# Shaping a nanobody against a gammaproteobacterial orphan protein

Target, an orphan protein from Gammaproteobacteria or one domain of it: MIHISQVAPLIDRQFKQLLPKEAVQFKTYKKDRGFLIYCIDPSRFEIVETGFSNTSSVGDMASIKKQAHKALKREFPRSNMVWVTYYKNVDSPSHIDDSNSHQGSLF

Starting nanobody: EVQLVESGGGVVQPGGSLRLSCAASGFTISNYWMYWYRQAAGIERELIARIEDVGSTNYVDSVKGRFTISRDNSENTMYLQMNSLRAEDTGLYYCAKEEEDNPVPGSNMIWGQGTLVTVSS

Predicted structure:
Amino acid sequence: MIHISQVAPLIDRQFKQLLPKEAVQFKTYKKDRGFLIYCIDPSRFEIVETGFSNTSSVGDMASIKKQAHKALKREFPRSNMVWVTYYKNVDSPSHIDDSNSHQGSLF
Amino acid sequence: EVQLVESGGGVVQPGGSLRLSCAASGFTISNYWMYWYRQAAGIERELIARIEDVGSTNYVDSVKGRFTISRDNSENTMYLQMNSLRAEDTGLYYCAKEEEDNPVPGSNMIWGQGTLVTVSS
């Protein structure tokens, strides 16, 4: 888990560190709301949102980064700590397999 | 003090090969995710390859099959073997280390100084 104050900077950096078929998912402590950012290729990303918004979108880095920041404000209004999970070898962001996951920590 | 020192850059013709080295000091490279980035003139640095602490590797599509990231833990050194070089591979190549013990994409980085690769006829 990471502190909510570190999530926005992490989002900004991750678009330069994701490789094709990789994803990072952000969830509330209860794991009932969040979003996932998926790298299709260096110029195209997908965001999948769960909670108050239940949508997915494909776009360039700038558009998906902006949407991720909006999702952070909408889905995490009272969060102090955030679950951050890394996934690799993802063929579709709607078919995430837990066996490919890695839980991140920044502390 | 953590330091990363790249070497092995140079001028090579298209289709040629180069092997880059990243000598690490102040930490054990096999405990961290390690990266190669490159920067062509007029663009931002781009990630090209990563090797995880457990030895797993991943590449961007543009270098997959041509470049190989590896390491020698006894020498505390990471390598990038670059084959079938193309003009678009020209740039400044950096190695990088994650600061965190348990990293995810988006972690802070410690950078080397870079080594220049020029692919021209």

The site spans a target helix carrying Arg13, Lys16 and Gln17, the adjoining Leu18 and Leu19, and strands bearing Glu22, Val24, Tyr86 and Lys88. The binder's CDR3 loop also reaches the target's C-terminal tail. Numbering is sequential along each chain and follows no antibody scheme.

Nothing here is measured: every structure and outcome is computed. Each variant is made from the running best, initially the starting nanobody, and compared with it.

## Across the binding loops

What do Glu52Trp and Asn58Ile do in CDR2, where Glu52 forms a salt bridge with target Lys88, and Asn58 touches target Leu19 and hydrogen-bonds to Glu22?

Prediction: The variant underperforms in silico and cannot be placed reliably. Neither hydrophobic replacement suits a charged partner, which may explain the loss, though their effects cannot be separated.

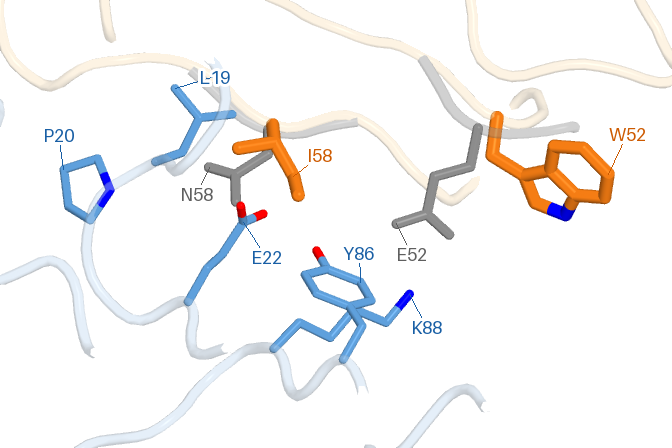
Glu52Trp and Asn58Ile overlaid on the earlier pose near target Leu19, Glu22 and Lys88, with old side chains gray, new ones orange and target residues blue. Dashes in these pictures mark polar contacts in a single prediction; the text counts only contacts that most of the models share.

Binder Tyr35 in CDR1 grazes target Gln17, and Met109 in CDR3 rests against the same residue. How does Tyr35Arg with Met109Ile fare?

Prediction: Predicted binding is reduced, and the new contacts are uncertain. Either the added charge or isoleucine's branching near the backbone might fit poorly beside Gln17.

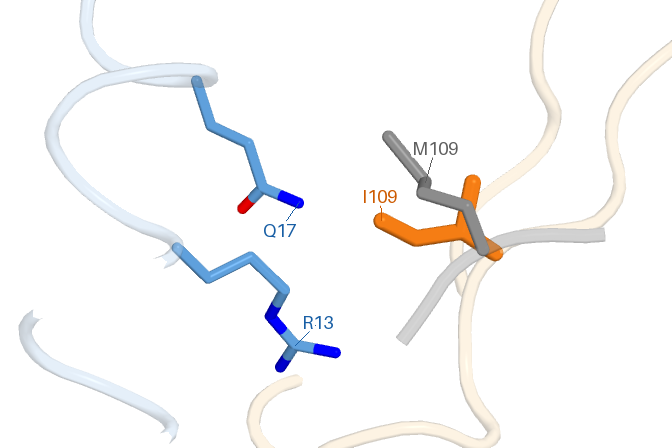
Met109Ile beside target Arg13 and Gln17.

The backbone of CDR3 Pro103 hydrogen-bonds to target His102. What follows from Pro103Thr?

Prediction: A predicted loss, with no dependable structure. Threonine could make the same backbone bond, so what is missing may be proline's restraint on the loop.

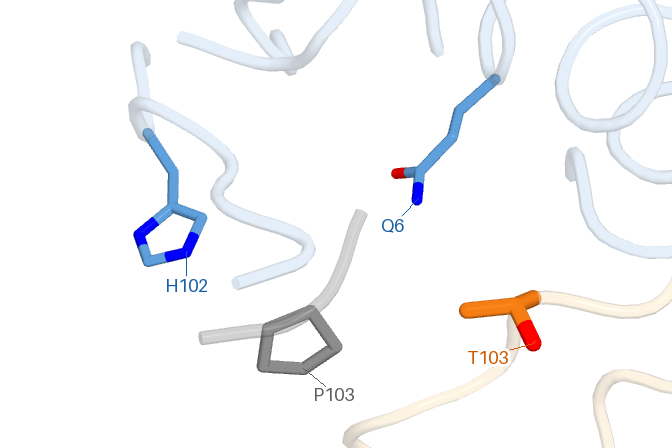
Pro103Thr overlaid on the earlier pose near target Gln6 and His102.

CDR3 Pro105 nestles among target Gln17, Leu18, Val24 and Tyr86. What is the effect of Pro105Glu?

Prediction: This variant is predicted to bind more weakly. Its placement is unresolved, but burying a carboxylate in this largely nonpolar pocket is probably costly.

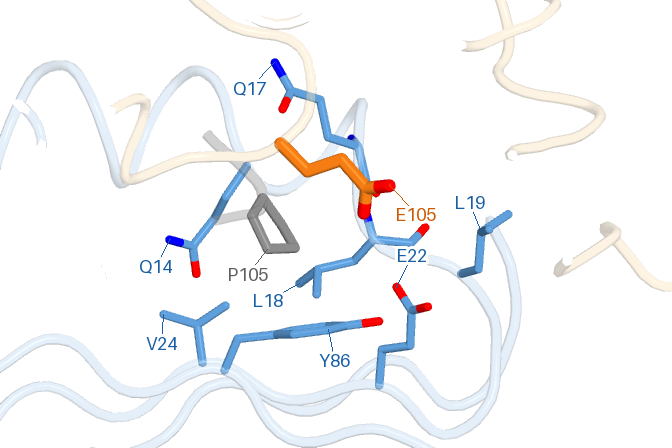
Pro105Glu overlaid on the earlier pose among target Gln17, Leu18, Val24 and Tyr86.

What does Asn58Tyr do alone, replacing the CDR2 amide that meets target Leu19 and Glu22?

Prediction: It underperforms in silico, without a settled binding geometry. Both variants that replace Asn58 lose ground, suggesting that a small polar side chain suits this spot.

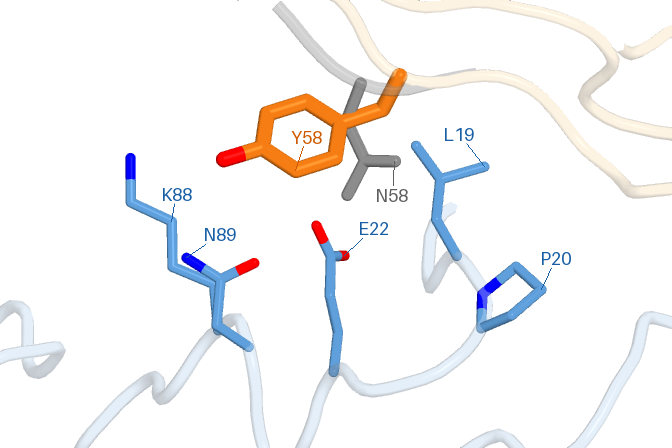
Asn58Tyr near target Leu19, Pro20 and Glu22.

## CDR3 between the tail and the helix

In CDR3, Glu100 lies against target Leu106, while Asn102 hydrogen-bonds to target His102 and the Gln103 backbone. What happens with Glu100Phe and Asn102Tyr?

Prediction: Predicted binding is reduced, so the starting nanobody remains the running best. No reliable complex emerges; lost hydrogen bonds or the bulk of two rings could be responsible.

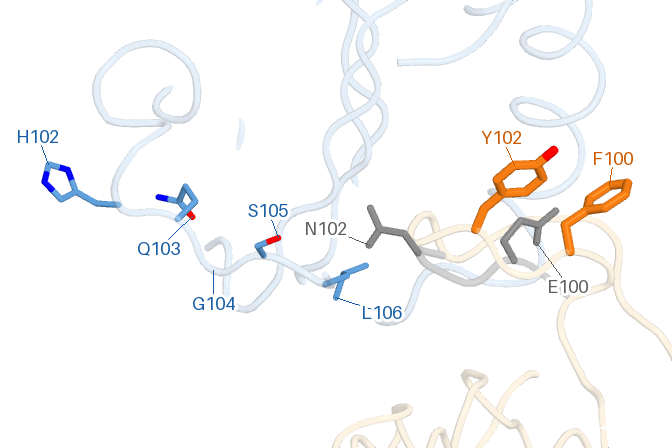
Glu100Phe and Asn102Tyr along target His102 through Leu106.

What if Asn102Lys replaces that same tail-binding asparagine, while Met109Leu changes the binder residue against target Gln17?

Prediction: The pair outperforms in silico and becomes the running best. Lys102 lies against target Phe107, and Leu109 keeps the Gln17 contact. The binder's Pro105 backbone gains a hydrogen bond to target Gln14, while its Val104 leaves target Tyr86. Lysine's long hydrocarbon stem may suit the aromatic ring, but either substitution could supply the gain.

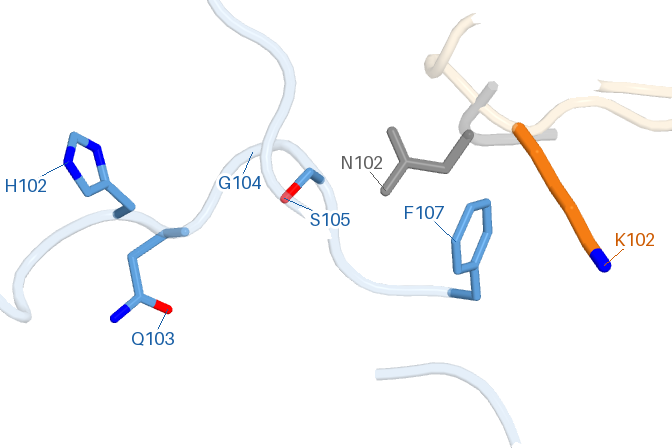
Asn102Lys near target His102, Gln103 and Phe107.

With binder Lys102 now touching target Phe107, how does Lys102Thr compare?

Prediction: A large predicted loss. The variant has no trustworthy pose, but short, branched threonine plausibly lacks the reach to engage the tail.

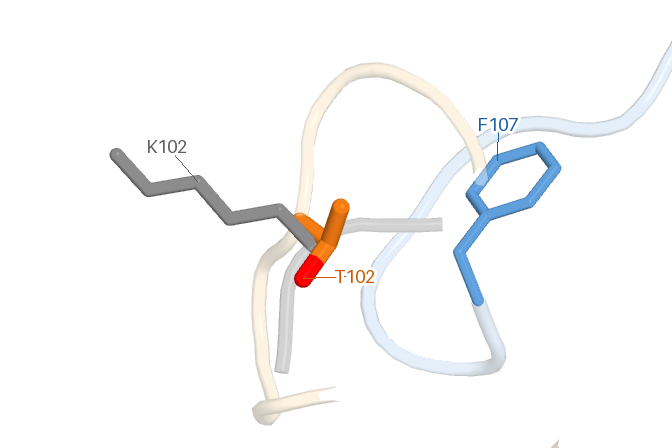
Lys102Thr beside target Phe107.

CDR3 Asn108 leans on Arg13 of the target helix. What does Asn108Pro do?

Prediction: Predicted binding is improved, and the substitution is carried forward. Pro108 still meets Arg13, and hydrogen bonds appear from binder Glu52 to target Tyr86 and from the binder's Pro103 backbone to target His102. Proline may hold the loop in its binding shape.

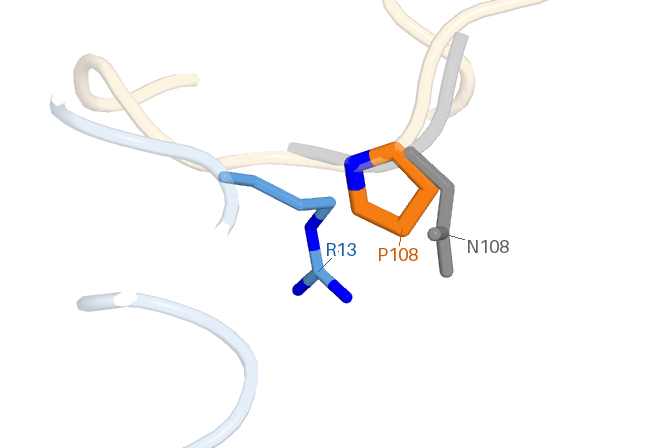
Asn108Pro beside target Arg13.

Binder Pro105 occupies the pocket by target Leu18, Val24 and Tyr86, with its backbone bonded to Gln14. How does Pro105Tyr fare?

Prediction: It is predicted to bind far more weakly. The contacts cannot be assigned, but tyrosine is probably too large for the space and also removes proline's backbone constraint.

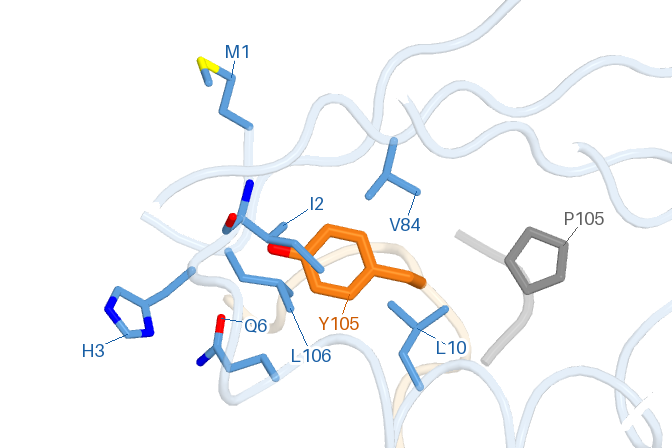
Pro105Tyr overlaid on the earlier pose near target Ile2, Leu10, Val84 and Leu106.

In CDR3, Glu98 brushes target Gln17, and the Gly106 backbone hydrogen-bonds to target Arg13 and Gln17. What comes of Glu98Tyr with Gly106Lys?

Prediction: Predicted binding is greatly reduced, leaving the geometry in doubt. Adding a side chain at 106 might push the loop off the helix, although Glu98Tyr may also contribute.

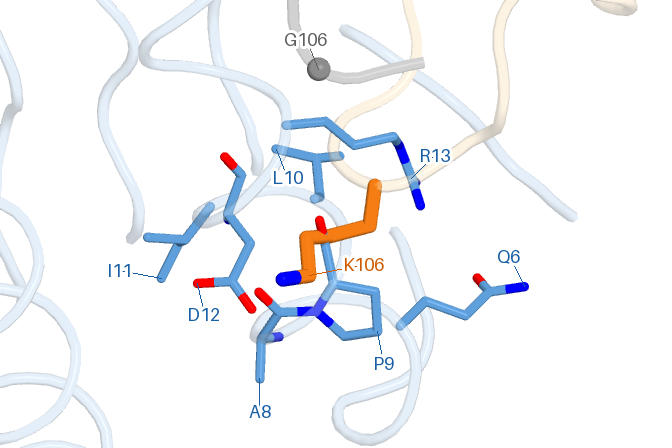
Gly106Lys overlaid on the earlier pose near target Pro9, Leu10 and Arg13.

In the running best, binder Lys102 now only skims target Ser105. What does Lys102Tyr change?

Prediction: The variant underperforms in silico. Tyr102 nevertheless contacts target Ile2, Leu10 and Leu106, and binder Tyr35 gains a hydrogen bond to target Gln17. Hydrogen bonds disappear between binder Asn58 and the target's Pro20 backbone, and between the binder's Pro103 backbone and target His102. The added packing may come at the expense of fit elsewhere.

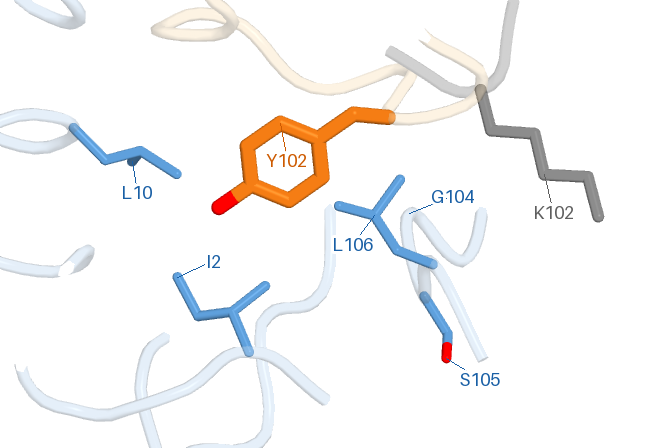
Lys102Tyr among target Ile2, Leu10 and Leu106.

## The strands and the helix face

CDR2 Val54 has no consistent contact with the target. What is the effect of Val54Asp?

Prediction: A predicted gain, giving a new running best. Asp54 forms a salt bridge with target Lys88, and binder Glu100 settles against target Leu106. The new charge pairing probably helps offset a close approach between two acids, binder Glu52 and target Glu22.

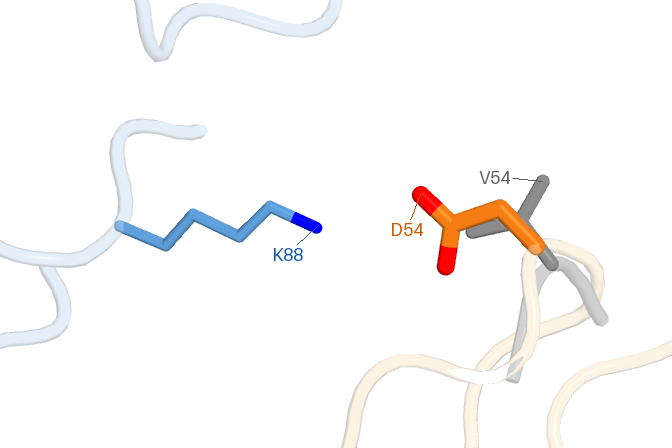
Val54Asp beside target Lys88.

CDR3 Leu109 rests on target Gln17. How does Leu109Asn compare?

Prediction: It underperforms by a wide margin in silico and cannot be positioned with confidence. Asparagine is close to leucine in shape, so the loss likely reflects a need for nonpolar surface here.

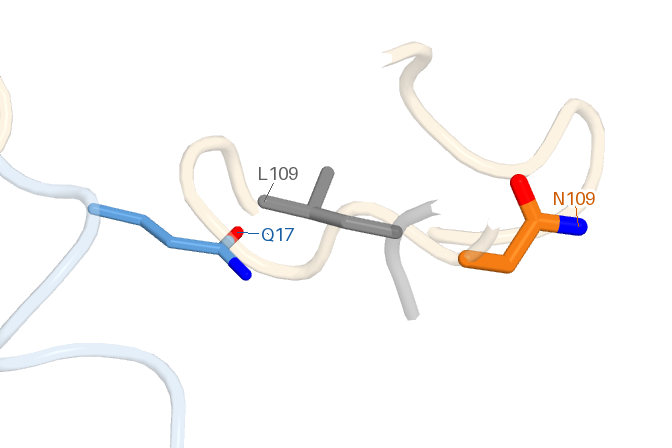
Leu109Asn overlaid on the earlier pose beside target Gln17.

What happens when Pro105Asp replaces the binder proline that sits among target Gln17, Leu18, Val24 and Tyr86?

Prediction: A large predicted loss, with the complex unresolved. As with glutamate, the pocket probably offers too little compensation for stripping water from a charge.

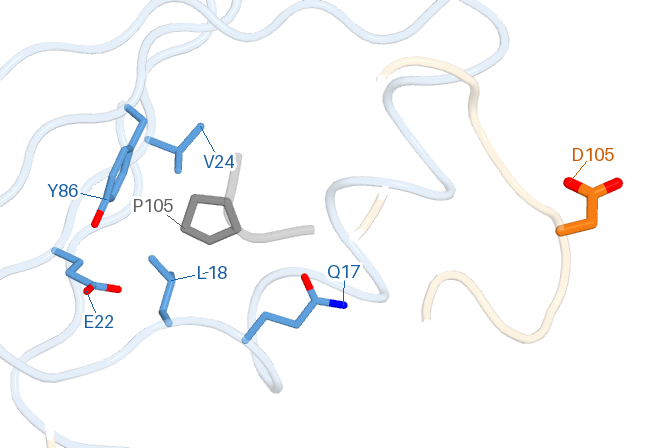
Pro105Asp overlaid on the earlier pose among target Leu18, Glu22, Val24 and Tyr86.

CDR3 Ser107 hydrogen-bonds to target Gln17 through its backbone. What follows from Ser107Gln?

Prediction: The variant is predicted to bind more tightly and becomes the running best. Gln107 keeps the backbone bond. Binder Lys102 trades a backbone hydrogen bond with target Ser105 for contact with Phe107, binder Val104 shifts from target Val84 to Val24, and binder Glu100 leaves target Leu106. The loop may sit better overall, but no new glutamine contact explains the gain.

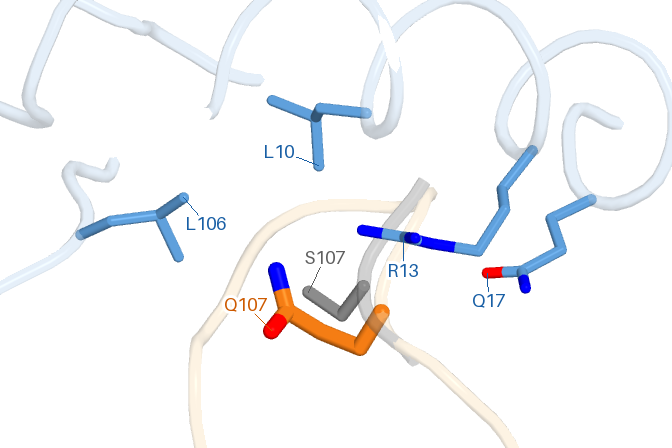
Ser107Gln near target Leu10, Arg13, Gln17 and Leu106.

Binder Pro105 still bonds to target Gln14 and touches Gln17, Leu18, Val24 and Tyr86. What does a small, uncharged substitution, Pro105Ser, do?

Prediction: Predicted binding is sharply reduced. Ser105 hydrogen-bonds to Gln14 through both backbone and side chain, but keeps only the packing against Tyr86. In CDR2, Glu52 loses its hydrogen bond to target Tyr86, and Asp54 and Ser56 lose their links to target Lys88. An extra hydrogen bond apparently cannot replace proline's shape and rigidity.

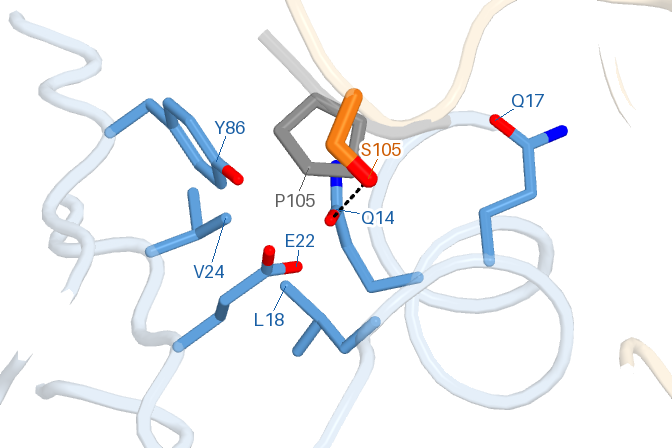
Pro105Ser among target Gln14, Leu18, Val24 and Tyr86.

## The whole interface

The overall best carries Val54Asp, Asn102Lys, Ser107Gln, Asn108Pro and Met109Leu. It far outperforms the starting nanobody in silico, and its interface is modelled with confidence.

Its sequence: EVQLVESGGGVVQPGGSLRLSCAASGFTISNYWMYWYRQAAGIERELIARIEDDGSTNYVDSVKGRFTISRDNSENTMYLQMNSLRAEDTGLYYCAKEEEDKPVPGQPLIWGQGTLVTVSS

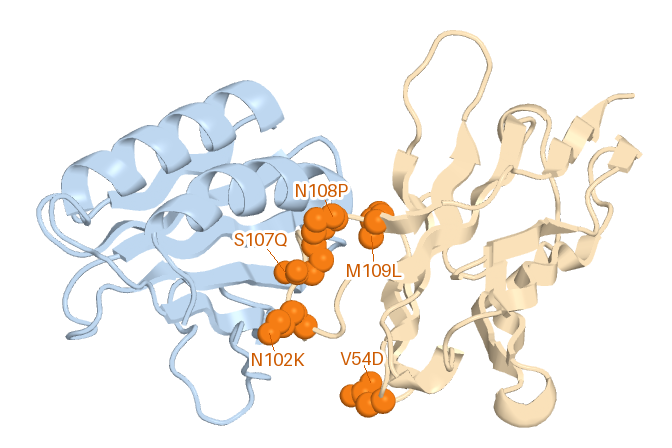
The final complex, with the target pale blue, the binder pale orange and side chains that differ from the start as orange spheres.

The predictions favor a CDR3 that fits closely against the target helix. Binder Pro105 fills the pocket by target Leu18, Val24 and Tyr86, where acidic, bulky and small polar replacements all lose. The backbones of binder Gly106 and Gln107 hydrogen-bond to the helix, followed by rigid Pro108 against target Arg13 and nonpolar Leu109 against target Gln17. Toward the tail, long, flexible lysine at binder position 102 is preferred to threonine or tyrosine.

Along the strands, the predictions favor polar and complementary charged groups: binder Glu52 and Asp54 facing target Lys88, and binder Arg50 and Asn58 facing target Glu22. Binder Trp33 covers target Tyr86, while framework Tyr37, Glu44 and Leu47 meet the end of the helix, though these four residues and Arg50 are never varied.

The changes to avoid, by these predictions, are replacing the binder's Pro103 or Pro105, making position 109 polar, and trading its polar contacts for bulky hydrophobic groups.